# A nanobody interface on a Marinimicrobium HepT toxin

An arginine on a target helix marks this site, offering a positive charge and hydrogen bond donors beside a patch of alanine, valine and leucine. The target is a HepT family RNase toxin from a Marinimicrobium type VII toxin-antitoxin system, and the binder is a nanobody. All structures and binding outcomes here come from computation, not measurement.

Target sequence: MRLELYLQETATQAEKHRRLLKSAATRLENGSLSELEQQGVLHSLQVIIENAIGKARHLLKANNQTVPVSAYDVITAATENNILPKDQSSEWAAVIGLRNRIVHDYLNVDFAVIEGLMKEKRYSLVLDFLTKKETA

Starting nanobody: QVQLQESGGGLVQPGGSLRLSCAASGTAVFSFELGWYRQAPGKERELVASISFGGSTKYAESVEGRFTISRDNVKNTLYLQMNSLKPEDTAMYYCRDPLWDSWGQGTQVTVSS

Here is the predicted structure of the unmutated complex.
Amino acid sequence: MRLELYLQETATQAEKHRRLLKSAATRLENGSLSELEQQGVLHSLQVIIENAIGKARHLLKANNQTVPVSAYDVITAATENNILPKDQSSEWAAVIGLRNRIVHDYLNVDFAVIEGLMKEKRYSLVLDFLTKKETA
Amino acid sequence: QVQLQESGGGLVQPGGSLRLSCAASGTAVFSFELGWYRQAPGKERELVASISFGGSTKYAESVEGRFTISRDNVKNTLYLQMNSLKPEDTAMYYCRDPLWDSWGQGTQVTVSS
Repeated sequence: MRLELYLQETATQAEKHRRLLKSAATRLENGSLSELEQQGVLHSLQVIIENAIGKARHLLKANNQTVPVSAYDVITAATENNILPKDQSSEWAAVIGLRNRIVHDYLNVDFAVIEGLMKEKRYSLVLDFLTKKETA
Repeated sequence: QVQLQESGGGLVQPGGSLRLSCAASGTAVFSFELGWYRQAPGKERELVASISFGGSTKYAESVEGRFTISRDNVKNTLYLQMNSLKPEDTAMYYCRDPLWDSWGQGTQVTVSS
């Protein structure tokens, strides 16, 4: 089953990134991150967000739905199809915006902004979706 | 790019109130942390207030208790309620989305008798 294997691999990768991001968040509670650790955080955030968009695309296809081209439209379609909770739409849009900023101008992202979202654990919404078991 | 538009500034007497608004346009939603800044003539831009996605706030000491920052994540709008205005609050006020390093054109607040 190609979908099932894809979902298992996606969840496995998400658990690896969960450990990395949780470790970084804990370090931020007690100090600061090195430049190398900051790059690791940016990389992990980009990867988990890209994987979440990919998972939503696969689930839309499995539900016989049109799969939109843009990431924002994928998230909208996912909420309309009960793949994502509708009350999370604004937060998912902010998540997509974060990924777009990281990809667009990696060198100029102010890490102080990233520290805020790390302290509030805003990455958890993404990881929880990636590790959620799909019954259909 | 996020495009920001401030509004709600004006001339007001000491002790008066104003409510500033900031809207983002396009497909972009405001990021996780947002802020209001101000710049008086001849001075550097300073942080007035910031708010996280979850509603956690910070205020400059000079405005605490008088100003209230808020956000509507559904309408994609940032607000600053300014009460008990003083002449030293006179400045150009800007909203900012630090993730995008985006600034609006500003809205002037003038507190004068």

Numbering is sequential along each chain and follows no antibody scheme. Residues belong to the binder unless marked as the target's. Each step alters the template, the best design so far.

Initially, V29 rests on target A93, and F32 sits among target A94, V95, L98, L117 and R122. F53 lies against target S90, E91 and R122. S52 hydrogen bonds to target E120, and the N73 backbone to target S90. L99 and W100 meet target R101.

## CDR3 and the neighboring loops

Step 1. In the E33L+P98R variant, the predicted bond with the target is stronger than in the starting template. E33 in CDR1 has no steady contact, whereas L33 covers the nonpolar target A112 and V113. P98 in CDR3 only grazes target V113, whereas R98 forms a salt bridge with target D110. D101 also gains a bridge to target R101, while W100 leaves target N100. Either change could supply the gain, and both enter the template.

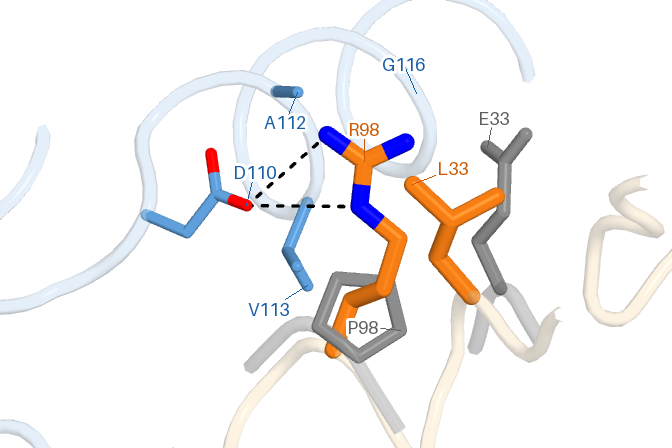
E33L and P98R near target D110, A112 and V113, with old side chains gray, new ones orange and target residues blue. Here and below, any dashes link polar atoms that lie close in one sampled model; the discussion ignores those that don't recur across predictions.

Step 2. The interface after F53L+G54V+D101G is predicted to be far less stable. The variant cannot be placed reliably, so explanations are inferences. It removes the F53 ring from target E91 and R122, adds bulk where the G54 backbone hydrogen bonds to target E120, and deletes the carboxylate that pairs with target R101.

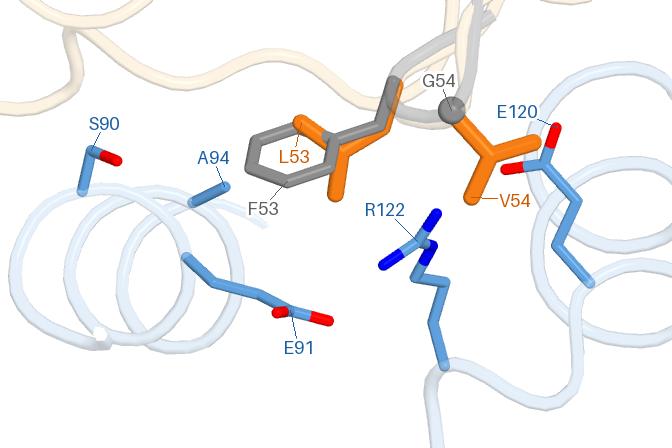
F53L and G54V laid onto the template's pose, near target E91, E120 and R122.

Step 3. The predicted affinity conferred by G55L+R98D falls far below the template's, and the binding geometry is uncertain. Aspartate would face target D110 with a like charge in place of a salt bridge. Leucine may also crowd the CDR2 turn, where G55 skims target E120.

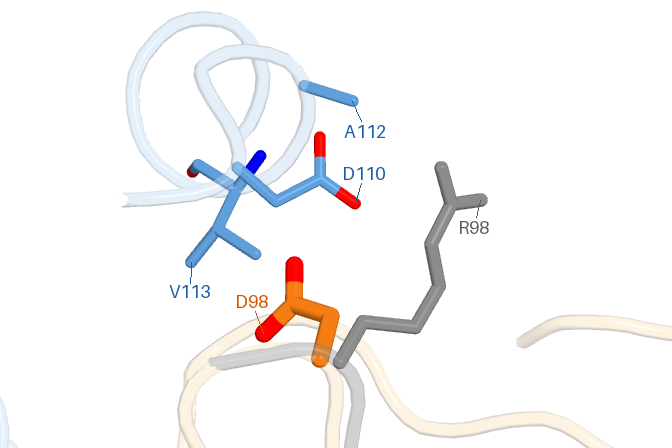
R98D laid onto the template's pose, near target D110.

Step 4. With G54N+L99H, the modelled bond is much weaker, and no dependable pose emerges. L99 lies against target L98 and R101, a surface that may suit polar histidine poorly. Asparagine could also disturb the G54 backbone bond to target E120, since glycine allows conformations that are costly for other residues.

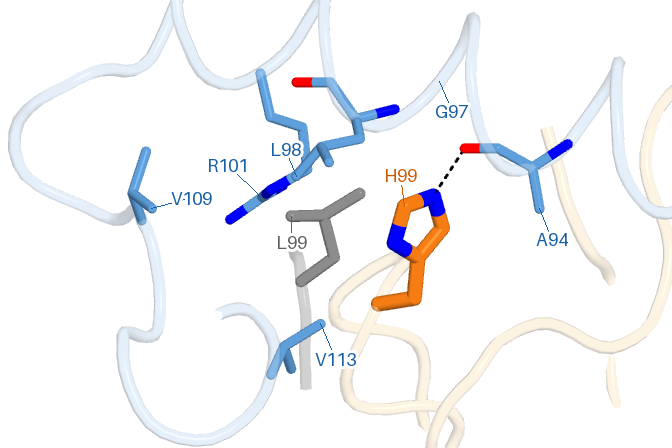
L99H near target L98, R101 and V113.

Step 5. R98P+D101G leaves an interface expected to be far less stable, with no trustworthy placement. The changes remove the side chains that bridge to target D110 and R101. The starting design does dock with proline at 98, so proline alone is an incomplete explanation.

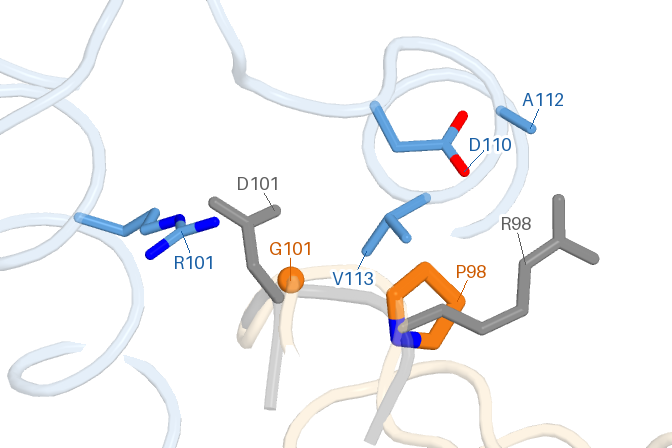
R98P and D101G near target R101 and D110.

## The helical face under CDR1

Step 6. For V29E+L33M, computed affinity trails the template's by a wide margin. E29 still touches target A93, but brings a charge to a nonpolar contact. M33 keeps target V113 and loses target A112, and the D101 salt bridge disappears. Any of these could contribute.

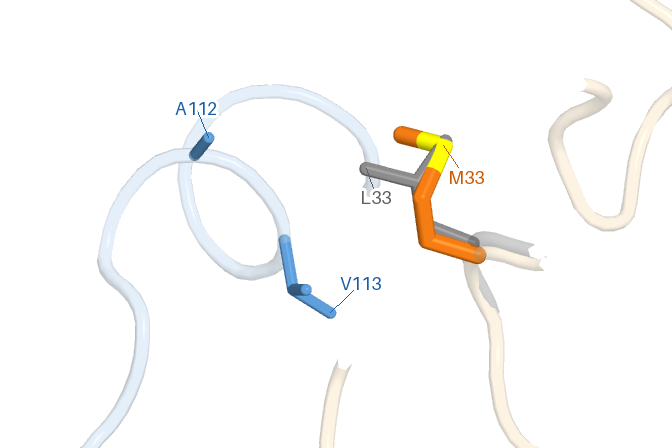
L33M beside target A112 and V113.

Step 7. The F32V+D101E variant is predicted to bind much more weakly, and its pose is unresolved. Valine is probably too short to fill the pocket that F32 occupies around target V95, L98 and L117. Glutamate preserves the charge at 101, but its extra length may alter the pairing with target R101.

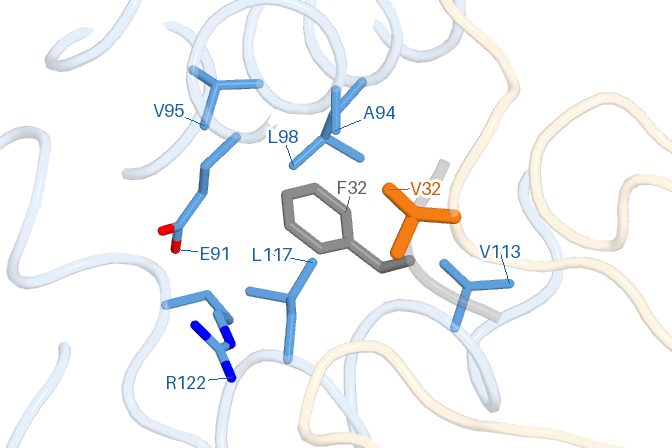
F32V laid onto the template's pose, among target A94, V95, L98 and L117.

Step 8. After V29A+R98K, the modelled interface is less stable. A29 still meets target A93, but K98 only brushes target D110 and V113, and L33 slips off target A112. Lysine's charge does not preserve the salt bridge, perhaps because it lacks arginine's reach and broad guanidinium group.

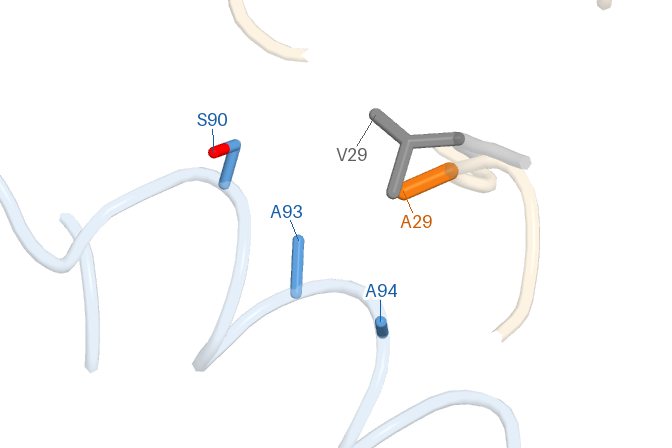
V29A near target A93 and A94.

## Around target E120 and R101

Step 9. The affinity predicted for S56T+L99V is far lower than the template's. T56 hydrogen bonds to target E120, which S56 hardly reaches. V99 keeps leucine's contacts and adds target V113. W100, however, trades its packing against target R101 for a backbone bond to it and contact with target G97, and the D101 bridge is lost. This CDR3 rearrangement may outweigh the new contacts.

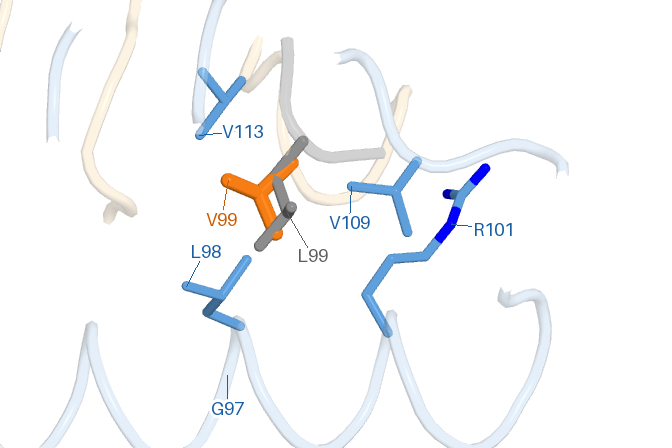
L99V near target L98, R101 and V113.

Step 10. In the L34V+S56T+R96K variant, the predicted bond is stronger than in the template. T56 again hydrogen bonds to target E120, and V29 extends onto target A94. Positions 34 and 96 make no steady target contact before or after, so any effect of theirs is presumably indirect. No single change can be credited, although the result points toward L99V as the liability in step 9. All three changes join the template.

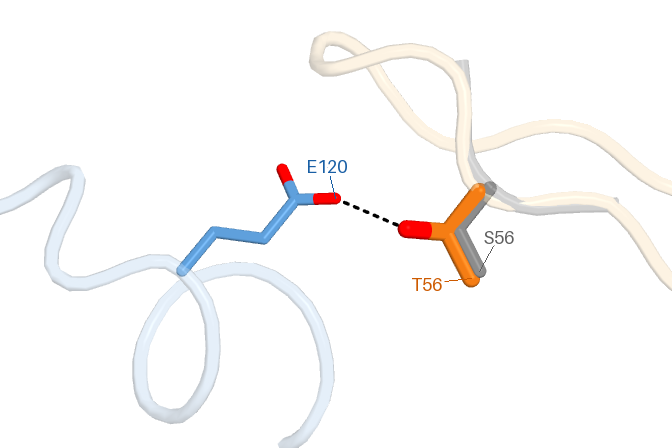
S56T beside target E120.

Step 11. The interface with V29P+R98K is predicted to be less stable. P29 keeps target A93 and exchanges target A94 for target Y72. F53 gains target A94 and L99 gains target V113. As in step 8, though, K98 fails to bridge to target D110 and L33 loses target A112, which suggests that the shared lysine is costly.

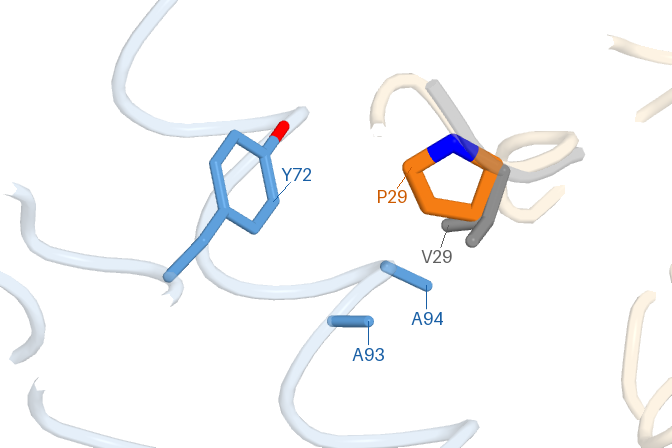
V29P near target Y72, A93 and A94.

Step 12. F32D+T56R gives a computed affinity far below the template's, without a reliable pose. Aspartate would bury a charge in the largely hydrophobic F32 pocket. Arginine could in principle pair with target E120, but is much bulkier than the threonine that bonds there.

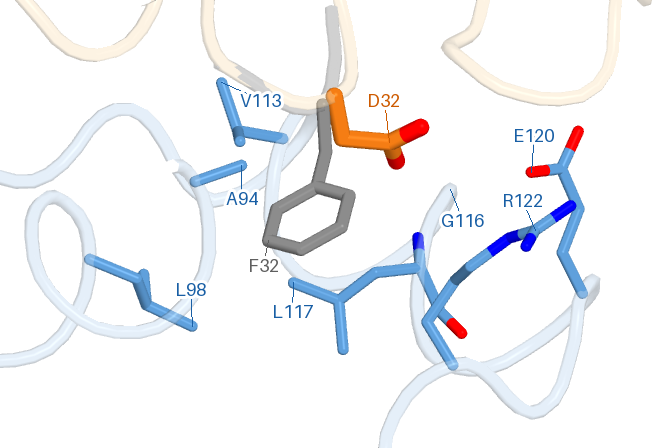
F32D laid onto the template's pose, near target A94, L98, L117 and R122.

Step 13. With S52Y+G55N+D101L, the bond is expected to be much weaker. Y52 leans on target G116 and E120 but loses serine's hydrogen bond, while N55, like glycine, scarcely meets target E120. L101 touches target R101 without a salt bridge, and W100 loses that arginine. Removing the like charge near target D105 apparently does not offset the lost polar contacts.

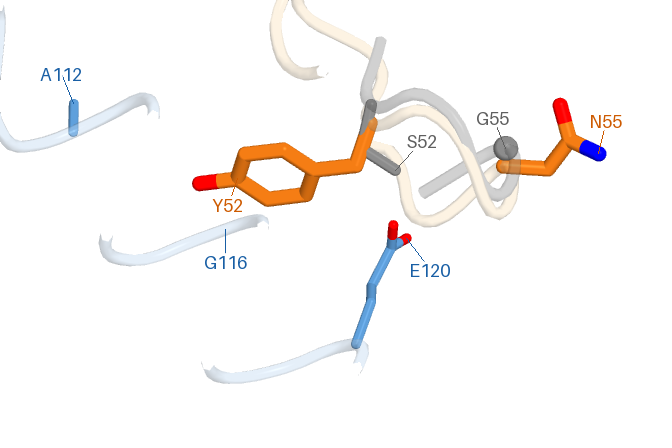
S52Y and G55N near target G116 and E120.

## The nonpolar side chains of CDR1

Step 14. T27L+V29I+F32S yields a far less stable predicted interface and an uncertain placement. T27 only skirts target Y72, and isoleucine keeps the nonpolar character of V29 over target A93 and A94. Small, polar serine would leave the F32 pocket mostly empty, making it the likeliest cause.

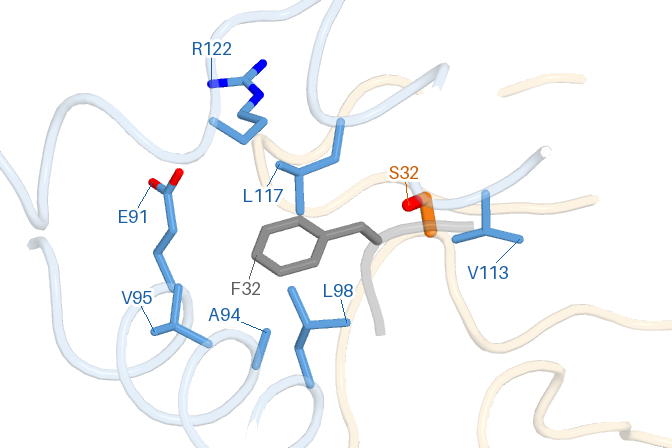
F32S among target A94, V95, L98 and L117.

Step 15. The modelled affinity of F32Y+L99R lags far behind the template's, and the variant finds no convincing pose. Tyrosine keeps the ring but adds a hydroxyl that the pocket may not accommodate. Arginine at 99 would replace a hydrophobic contact with a positive charge beside target R101. Either could be responsible.

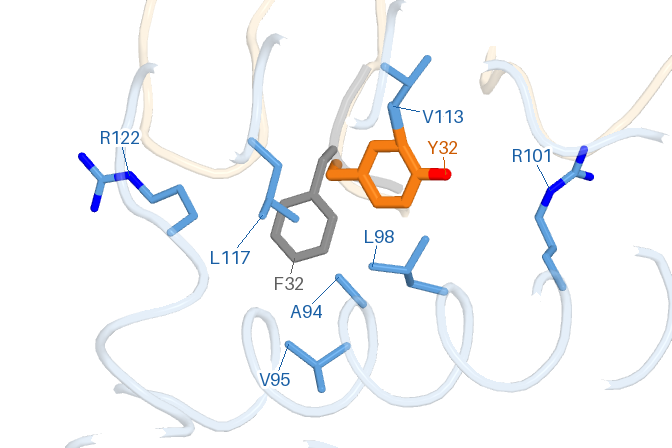
F32Y near target V95, L98, L117 and R122.

Step 16. In the F30Y+L33K variant, the predicted bond is far weaker, and the geometry is again unsettled. F30 makes only a glancing contact with target A94, which says little about tyrosine there. Lysine would put a charge where L33 covers target A112 and V113, a plausible mismatch.

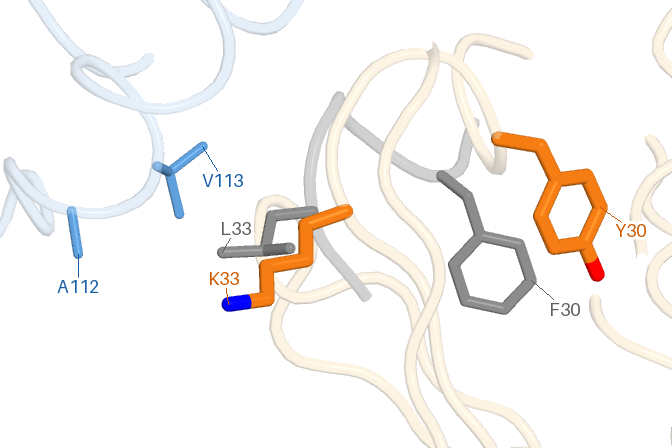
L33K and F30Y, shown with target A112 and V113.

## The whole interface

The best design is the template from step 10, carrying E33L+L34V+S56T+R96K+P98R. It has a confidently modelled interface and is predicted to bind far better than the starting nanobody.

Final nanobody: QVQLQESGGGLVQPGGSLRLSCAASGTAVFSFLVGWYRQAPGKERELVASISFGGTTKYAESVEGRFTISRDNVKNTLYLQMNSLKPEDTAMYYCKDRLWDSWGQGTQVTVSS

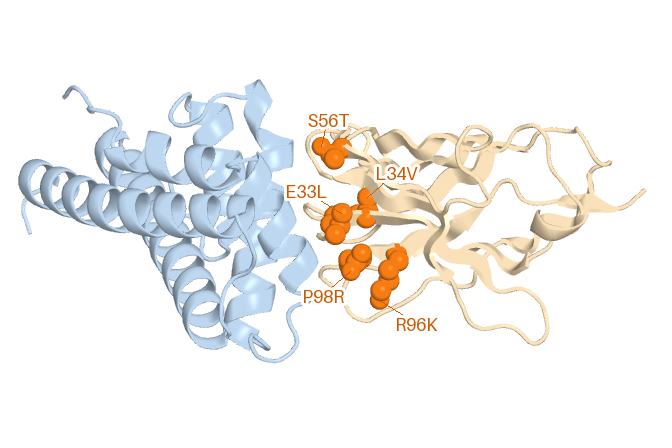
The final complex, with the target pale blue, the binder pale orange and side chains that differ from the start as orange spheres.

Because the changes come in groups, preferences at single positions remain inferences. The predictions favor a hydrophobic core, with F32 in the pocket around target V95, L98 and L117, L33 over target A112 and V113, and L99 against target L98 and R101. V29 on target A93 and A94, F53 on target S90, E91 and R122, and W100 on target R101 extend it.

Around that core, they favor arginine at 98 for target D110 and aspartate at 101 for target R101. Target E120 is best served by a compact CDR2, with the small hydroxyl side chains of S52 and T56 and the backbone of G54 as its partners.

The predictions disfavor variants that shrink F32 or make it more polar, put charges at the nonpolar positions 29, 33 and 99, enlarge S52, G54 or G55, or give up either salt bridge. Even the conservative changes R98K and L99V appear only in variants with weaker predicted binding, so shape seems to matter here as well as chemical class.